Designing a nanobody against ribosomal processing cysteine protease Prp

The target, Prp: MIYVLVAPDRIRVSGHANTAPKGSDIVCAAVSALTLTLIRGLKEIAGMLLYESVESGNICIEWQTVNDTGKALIDTWFLGICGVAENCPCINFIDE

The starting nanobody, numbered sequentially rather than by an antibody scheme: AVQLQASGGGFVQPGGSLRLSCAASGFTFSGYRMGWFRQAPGKEREFVSAIGWNGSFIYYADSVKGRFTISRDNSKNTVYLQMNSLRAEDTATYYCAASQLLFTVEAGKFAYWGQGTQVTVSS

Modelled complex:
């Protein structure tokens, strides 16, 4: 199971690829690639200051201020996550 | 088929209150940002307020801030707009709309639209 938290000031993506079910490794890779790309975009394109923790199975980022470029990048990331979730019930959106 | 049914409009005197409701069906309501827009005759449609799928990401147009309150009840697939201290300038057709985006306030970024409900503020 992959857990996704989205709030106006933070994102958390947690969970591990289940090594038993075939196809879940692809989903974890897709979610990880989208999320790591988002982090780079927020820092390098939007110029945002992030507080980040990137560990195996747990990515957490926080920010105080989001600019218009950052909002567009986060919306793009969210569309990508939702697209993956349409084909996989292994992604759960959570509030905390 | 996606349906957004707006209701609660009517005639009210300046300073009065109305509560709009928008009942949704045909999509997973709890996954969508909901918004309210309005359009007066001869004017372009303008953003009023929006609320994220989880009750966060709340935004108001400056013209309504402090007077209008958006809320939602995911168990009833309904979004609400409480309108207080109404003014003549609030007279318009009010439309509810849905988007998958988290931050948008632009009408063109909302995928689904209701038919609207008329609000008239006049003495």
């Amino acid at each position: 199971m992959i857990y996704v938290l989205v709030a106006p000031d933070r994102i958390r993506v947690s969970g591990h690829a289940n090594t038993a079910p075939k196809g879940s490794d692809i989903v974890c890779a897709a979610v990880s690639a989208l999320t790591l790309t988002l982090i780079r975009g927020l820092k390098e394109i939007a110029g945002m200051l992030l507080y980040e923790s990137v560990e195996s199975g747990n990515i957490c980022i926080e920010w105080q201020t989001v600019n218009d470029t950052g909002k567009a990048l986060i919306d793009t990331w969210f569309l990508g996550i939702c697209g993956v979730a349409e084909n996989c019930p292994c992604i759960n959106f959570i509030d905390e | 088929a996606v349906q957004l049914q707006a209701s609660g409009g009517g005639f009210v005197q300046p300073g009065g209150s109305l509560r709009l409701s928008c009942a949704a069906s045909g999509f997973t309501f709890s996954g969508y940002r909901m918004g309210w827009f309005r359009q007066a005759p001869g004017k372009e449609r303008e953003f009023v307020s929006a609320i994220g799928w989880n009750g966060s990401f709340i935004y108001y147009a400056d013209s309504v801030k402090g007077r209008f309150t958006i809320s939602r009840d995911n168990s009833k697939n309904t979004v609400y707009l409480q309108m207080n201290s109404l003014r003549a300038e609030d007279t318009a057709t009010y439309y509810c709309a849905a988007s998958q985006l988290l931050f948008t306030v632009e009408a063109g970024k909302f995928a689904y639209w209701g038919q609207g409900t008329q609000v008239t503020v006049s003495s």

All structures and binding effects described here are computed, not measured.

Does changing the binder's Ser56 to Pro and Leu102 to Lys leave Prp bound more firmly? No, far less firmly, by prediction. In the starting design, Ser56 rests against target Pro8, while Leu102 meets target Phe78 and hydrogen-bonds through its backbone to target Asp75. The candidate has no reliable pose. A charge beside Phe78 or a stiffened CDR2 loop could be responsible, and the starting design remains the parent sequence.

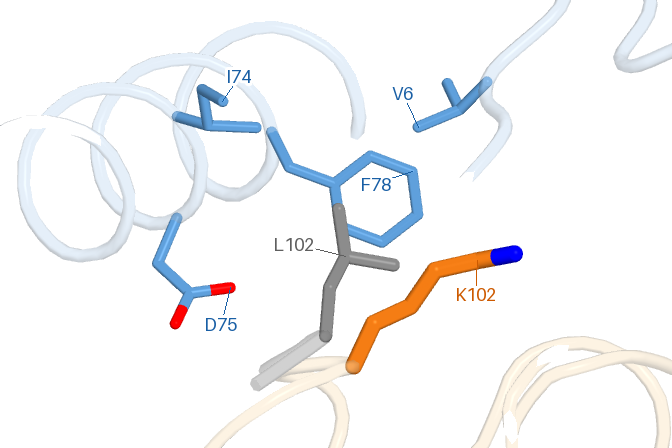
Leu102 to Lys, overlaid on the earlier pose near target Asp75 and Phe78, with the old side chain gray, the new one orange and target residues blue. Each close-up shows one of several predicted models, with close polar atoms joined by dashes; a bond that most other predictions lack is treated as absent in the text.

Does replacing Phe57 with His and Thr104 with Ile weaken or strengthen the binder's grip? It greatly weakens the predicted grip. Phe57 covers target Val6, Ala7 and Pro8, whereas Thr104 only grazes target Asp75. No dependable binding arrangement emerges, possibly because the smaller, more polar histidine suits that nonpolar patch poorly.

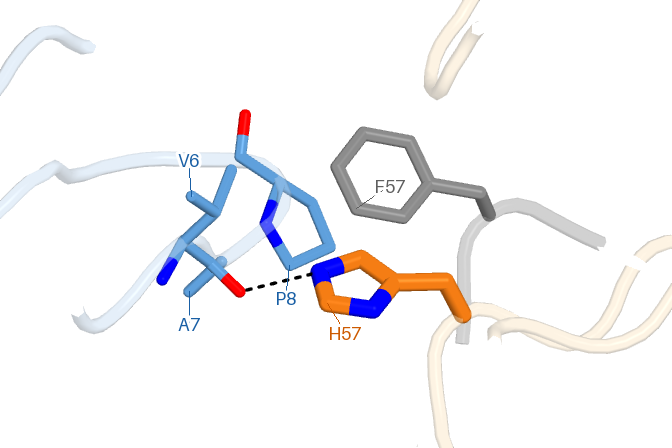
Phe57 to His beside target Val6, Ala7 and Pro8.

Is the binder replacement Asn54 to His helpful, harmful or neutral? It is predicted to be very harmful. Asn54 lightly brushes target Val6 and Asp95. Histidine lies against target Ile94 and Asp95 and hydrogen-bonds to the Ile94 backbone, while binder Trp53 gains contact with target Val6. These added contacts do not explain the loss.

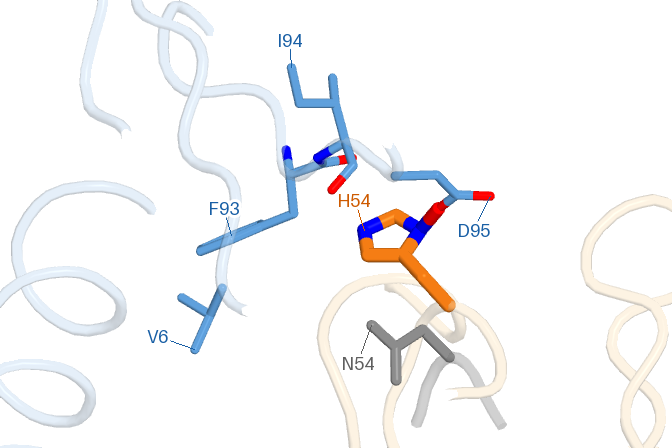
Asn54 to His near target Val6, Ile94 and Asp95.

Does the candidate with Trp53 to Asn, Phe57 to Trp and Thr104 to His hold Prp more tightly? Seemingly not; its modelled grip loosens sharply. Trp57 still covers target Val6 through Pro8, and position 104 still just skims target Asp75. Asn53, however, scarcely reaches target Phe78 and Phe93, where tryptophan sits snugly. Lost aromatic packing is the likeliest cause, though it is not isolated.

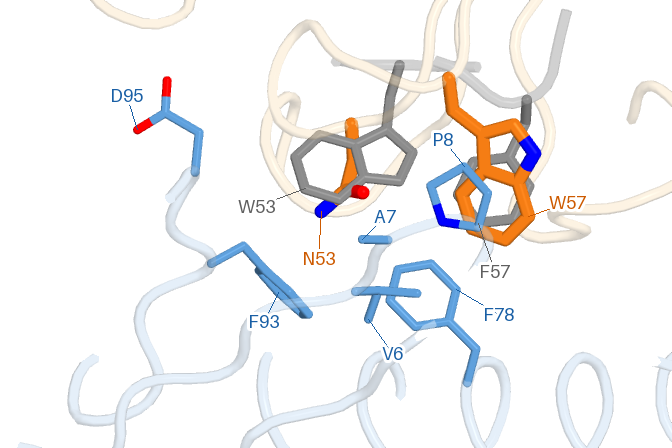
Phe57 to Trp and Trp53 to Asn, with target Val6, Pro8, Phe78 and Phe93.

Suppose the nanobody carries Tyr59 to Gly and Phe103 to Asp. Is it a poorer binder? Yes, a much poorer one is predicted, with no trustworthy pose. Tyr59 hardly meets target Lys71, but Phe103 nestles against target Lys71, Ile74 and Asp75. Aspartate removes that ring and may also be repelled by Asp75.

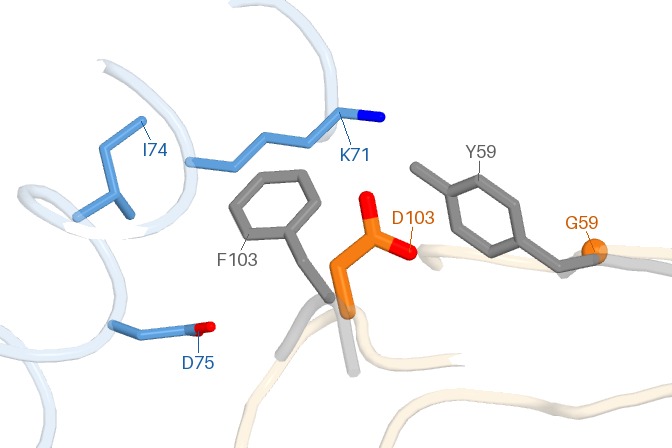
Phe103 to Asp and Tyr59 to Gly near target Lys71, Ile74 and Asp75.

Is Prp bound more firmly when the binder takes Phe29 to Ser, Gly55 to Glu and Lys109 to Leu? No, computed binding is far weaker. None of these positions consistently touches Prp before or after, and binder Gln100 even gains contact with target Cys82. The contacts offer no explanation, although altered loop shape is possible.

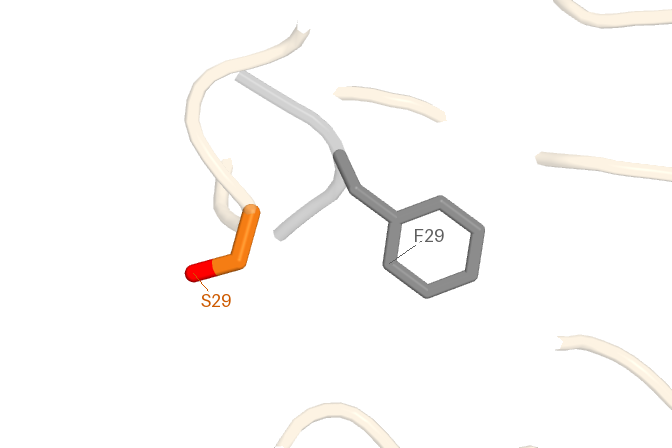
Phe29 to Ser, with the old binder overlaid on the new pose.

Does Phe103 to Arg alone weaken or strengthen the binder's hold? It weakens the predicted hold severely, leaving no credible pose. Arginine might seem a natural partner for target Asp75, but it replaces a ring that also lies against target Lys71 and Ile74. Together with the aspartate candidate, this suggests that nonpolar packing matters more here than either charge.

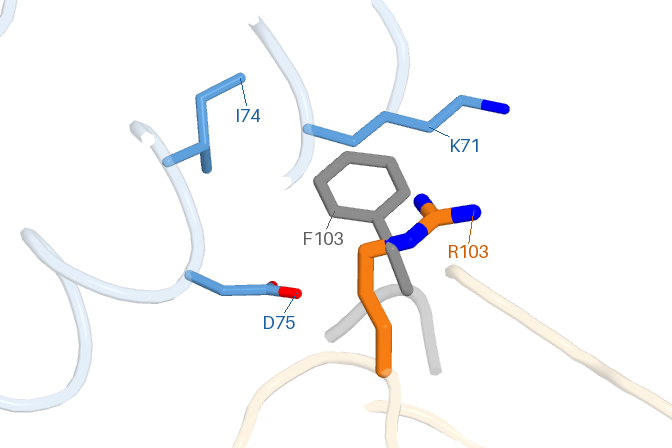
Phe103 to Arg beside target Lys71, Ile74 and Asp75.

How does the binder combination of Trp53 to Asn, Leu101 to Arg and Leu102 to Lys rate? It hurts predicted binding badly, and the candidate cannot be placed reliably. In the parent sequence, Trp53 and Leu102 share target Phe78, and Leu101 leans on target Asp75 and Leu79. Making all three polar or charged probably dismantles a hydrophobic cluster.

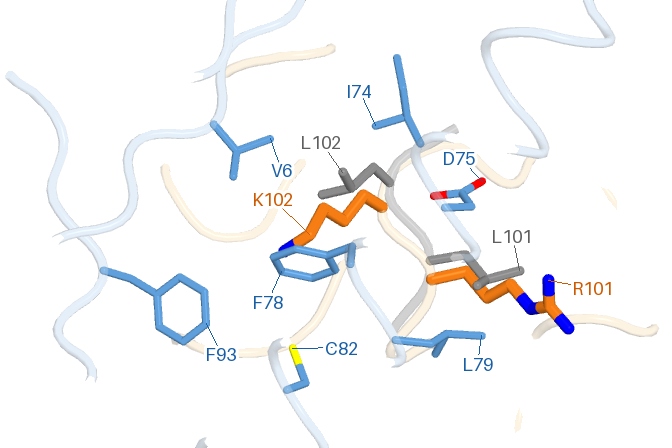
Leu102 to Lys and Leu101 to Arg, overlaid on the earlier pose near target Asp75, Phe78 and Leu79.

Does the candidate with Gly31 to Arg and Ser56 to Gln hold on more tightly? Seemingly yes; predicted binding improves. Gly31 has no stable contact, whereas Arg31 reaches target Phe93. Gln56 keeps serine's contact with target Pro8 and adds Ala7. Longer side chains plausibly widen the interface, though neither earns the credit alone. Both enter the parent sequence.

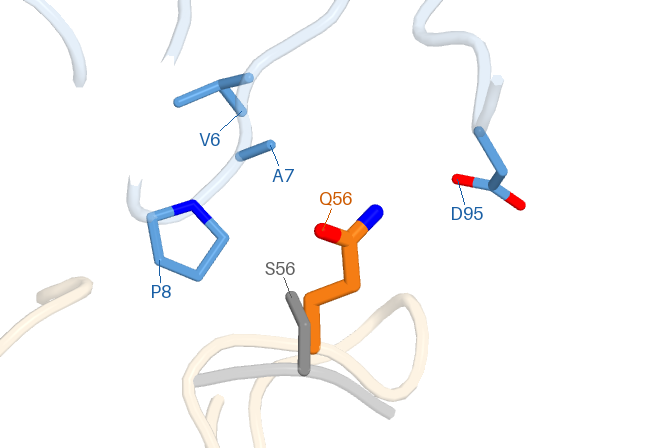
Ser56 to Gln beside target Ala7 and Pro8.

Suppose Asn54 to Ser is added. Does the nanobody become a poorer binder? Yes, it is expected to be far poorer. In the current parent sequence, Asn54 hydrogen-bonds to the backbone of target Val6. Serine instead rests on target Asp95, and binder Gln56 loses target Ala7 and Pro8. Since histidine also fares badly, asparagine's particular length and amide group seem to matter.

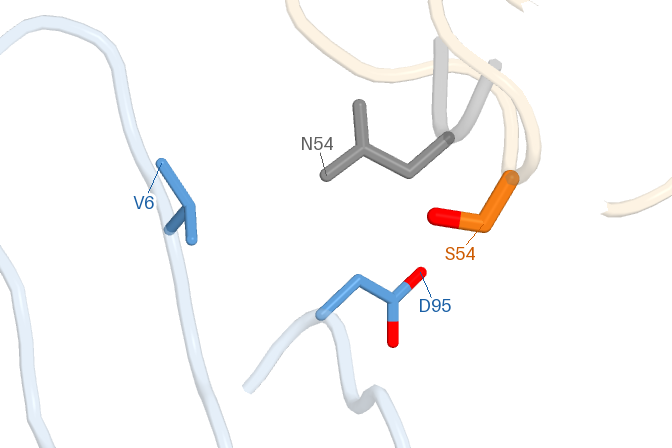
Asn54 to Ser near target Val6 and Asp95.

Does the binder's Met34 to Arg leave Prp bound more firmly than the parent sequence does? Yes, more firmly in the prediction, and it is carried forward. Neither side chain at this CDR1 position keeps contact with Prp, so the interface does not explain the gain.

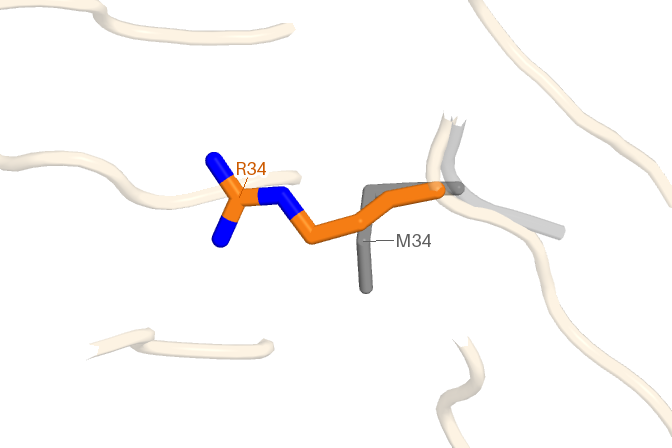
Met34 to Arg, with no target residue close enough to draw.

Does Gln100 to Met weaken or strengthen the binder's grip? Neither; the computed grip is essentially unchanged. Glutamine skims target Phe78 and Leu79, while methionine settles against target Leu79 and Cys82. The match looks chemically sensible but brings no clear benefit, so Gln100 stays.

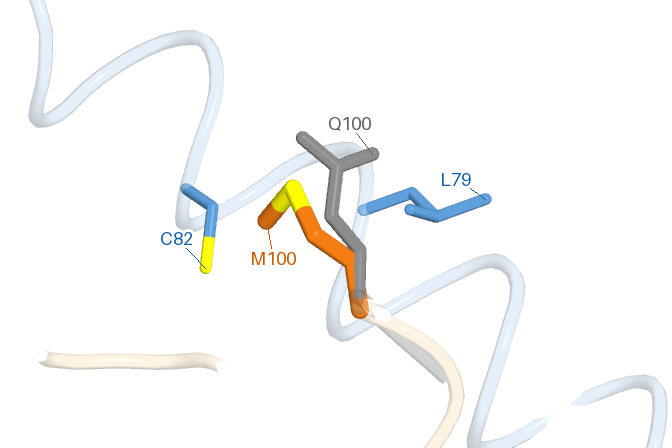
Gln100 to Met beside target Leu79 and Cys82.

Do the binder replacements Phe29 to Ile, Phe57 to Pro and Phe103 to Tyr help, hurt or make no difference? They hurt predicted binding greatly. Position 29 loses the contact it now has with target Glu86, Pro57 gives up target Val6 through Pro8, and binder Gln56 loses target Ala7. Tyr103 keeps target Lys71 and Ile74 and adds Asp75, so the other two replacements are likelier causes.

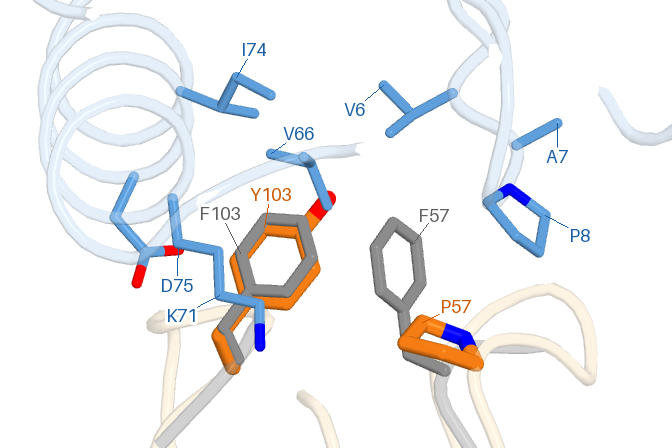
Phe103 to Tyr and Phe57 to Pro, with target Val6, Pro8, Lys71 and Ile74.

Does the Leu102 to Val candidate hold Prp more tightly? Seemingly not; its modelled grip loosens. Valine preserves both the backbone hydrogen bond to target Asp75 and the contact with target Phe78, and binder Phe103 adds a backbone bond to Asp75. No lost contact accounts for the decline, but the shorter, branched valine may fill the space less well.

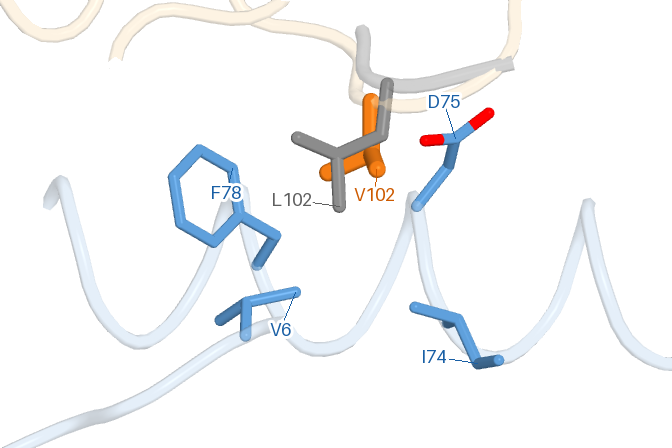
Leu102 to Val near target Asp75 and Phe78.

Suppose Trp53 to Phe, Gln56 to Gly and Leu101 to Gly are present. Is the nanobody a poorer binder? Yes, far poorer by prediction. Phe53 retains target Phe78 and Phe93, but Gly56 leaves target Ala7 and Pro8, and Gly101 loses target Leu79 and only brushes Asp75. Binder Phe103 gains packing and a backbone hydrogen bond with Asp75, apparently too little to offset two missing side chains.

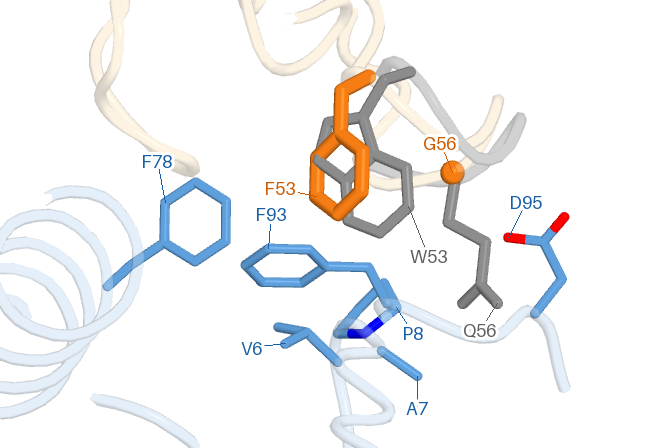
Trp53 to Phe and Gln56 to Gly, with target Ala7, Pro8, Phe78 and Phe93.

Is Prp bound more firmly with Arg34 to Met, Trp53 to Phe and Tyr59 to Gln in the binder? Yes, predicted binding is firmer, and all three enter the parent sequence. Phe53 keeps target Phe78 and Phe93 and adds Val6, while positions 34 and 59 lack lasting contacts before and after. The smaller ring may fit better, though its effect is not isolated. The result also points to the glycines as the previous candidate's problem.

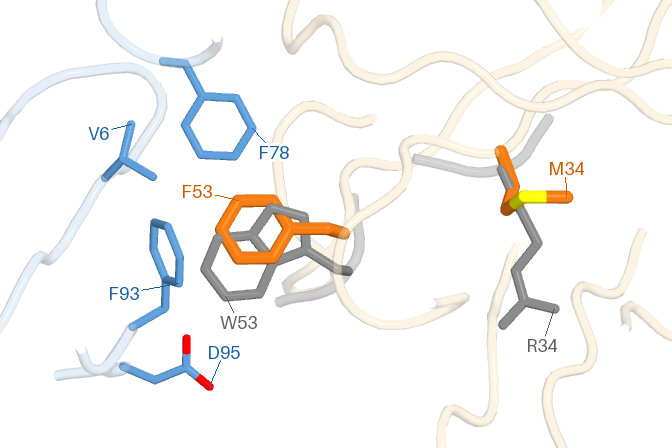
Trp53 to Phe and Arg34 to Met, with target Val6, Phe78 and Phe93.

Does Gly108 to Glu weaken or strengthen the binder's hold? Neither; the predicted hold is about the same. This CDR3 position does not steadily engage Prp with either residue, and glycine is retained.

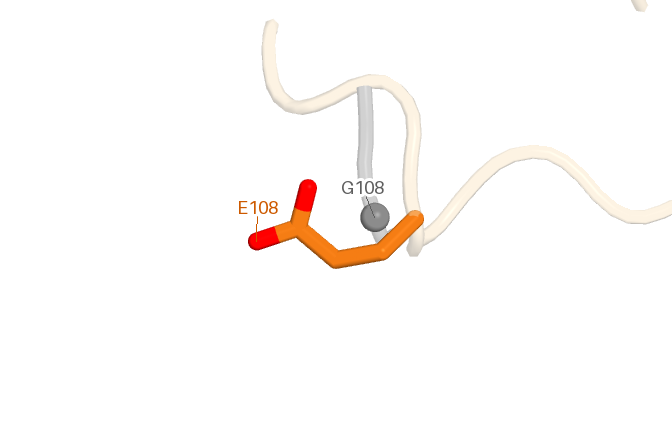
Gly108 to Glu, with no target residue close enough to draw.

The best design overall carries Gly31 to Arg, Trp53 to Phe, Ser56 to Gln and Tyr59 to Gln. Its interface is modelled with confidence, and it is predicted to bind far better than the starting nanobody.

Its sequence: AVQLQASGGGFVQPGGSLRLSCAASGFTFSRYRMGWFRQAPGKEREFVSAIGFNGQFIQYADSVKGRFTISRDNSKNTVYLQMNSLRAEDTATYYCAASQLLFTVEAGKFAYWGQGTQVTVSS

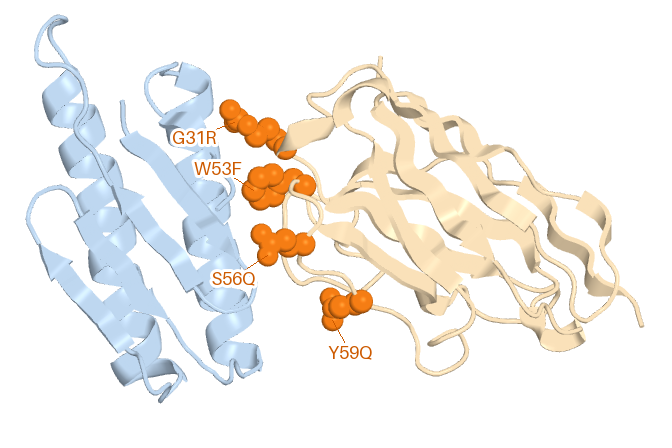
The final complex, with Prp pale blue, the binder pale orange and side chains that differ from the start as orange spheres.

The predictions favor a largely hydrophobic interface built from the binder's CDR2 and CDR3. An aromatic ring at position 53 meets target Val6, Phe78 and Phe93, and Phe57 covers target Val6 through Pro8. Binder Leu101, Leu102 and Phe103 line the target helix from Lys71 to Leu79, with the Leu102 backbone bonding to Asp75. Around this core, they favor binder Asn54 for its bond to the target's Val6 backbone, and the long side chains of Arg31 and Gln56, introduced as a pair.

They disfavor charges at binder positions 101 to 103, valine at 102, and histidine or serine at 54. Candidates that strip the ring from 53 or 57, or cut 56 and 101 back to glycine, also fare poorly, though always with several replacements at once. Extra contacts alone do not guarantee better predicted binding.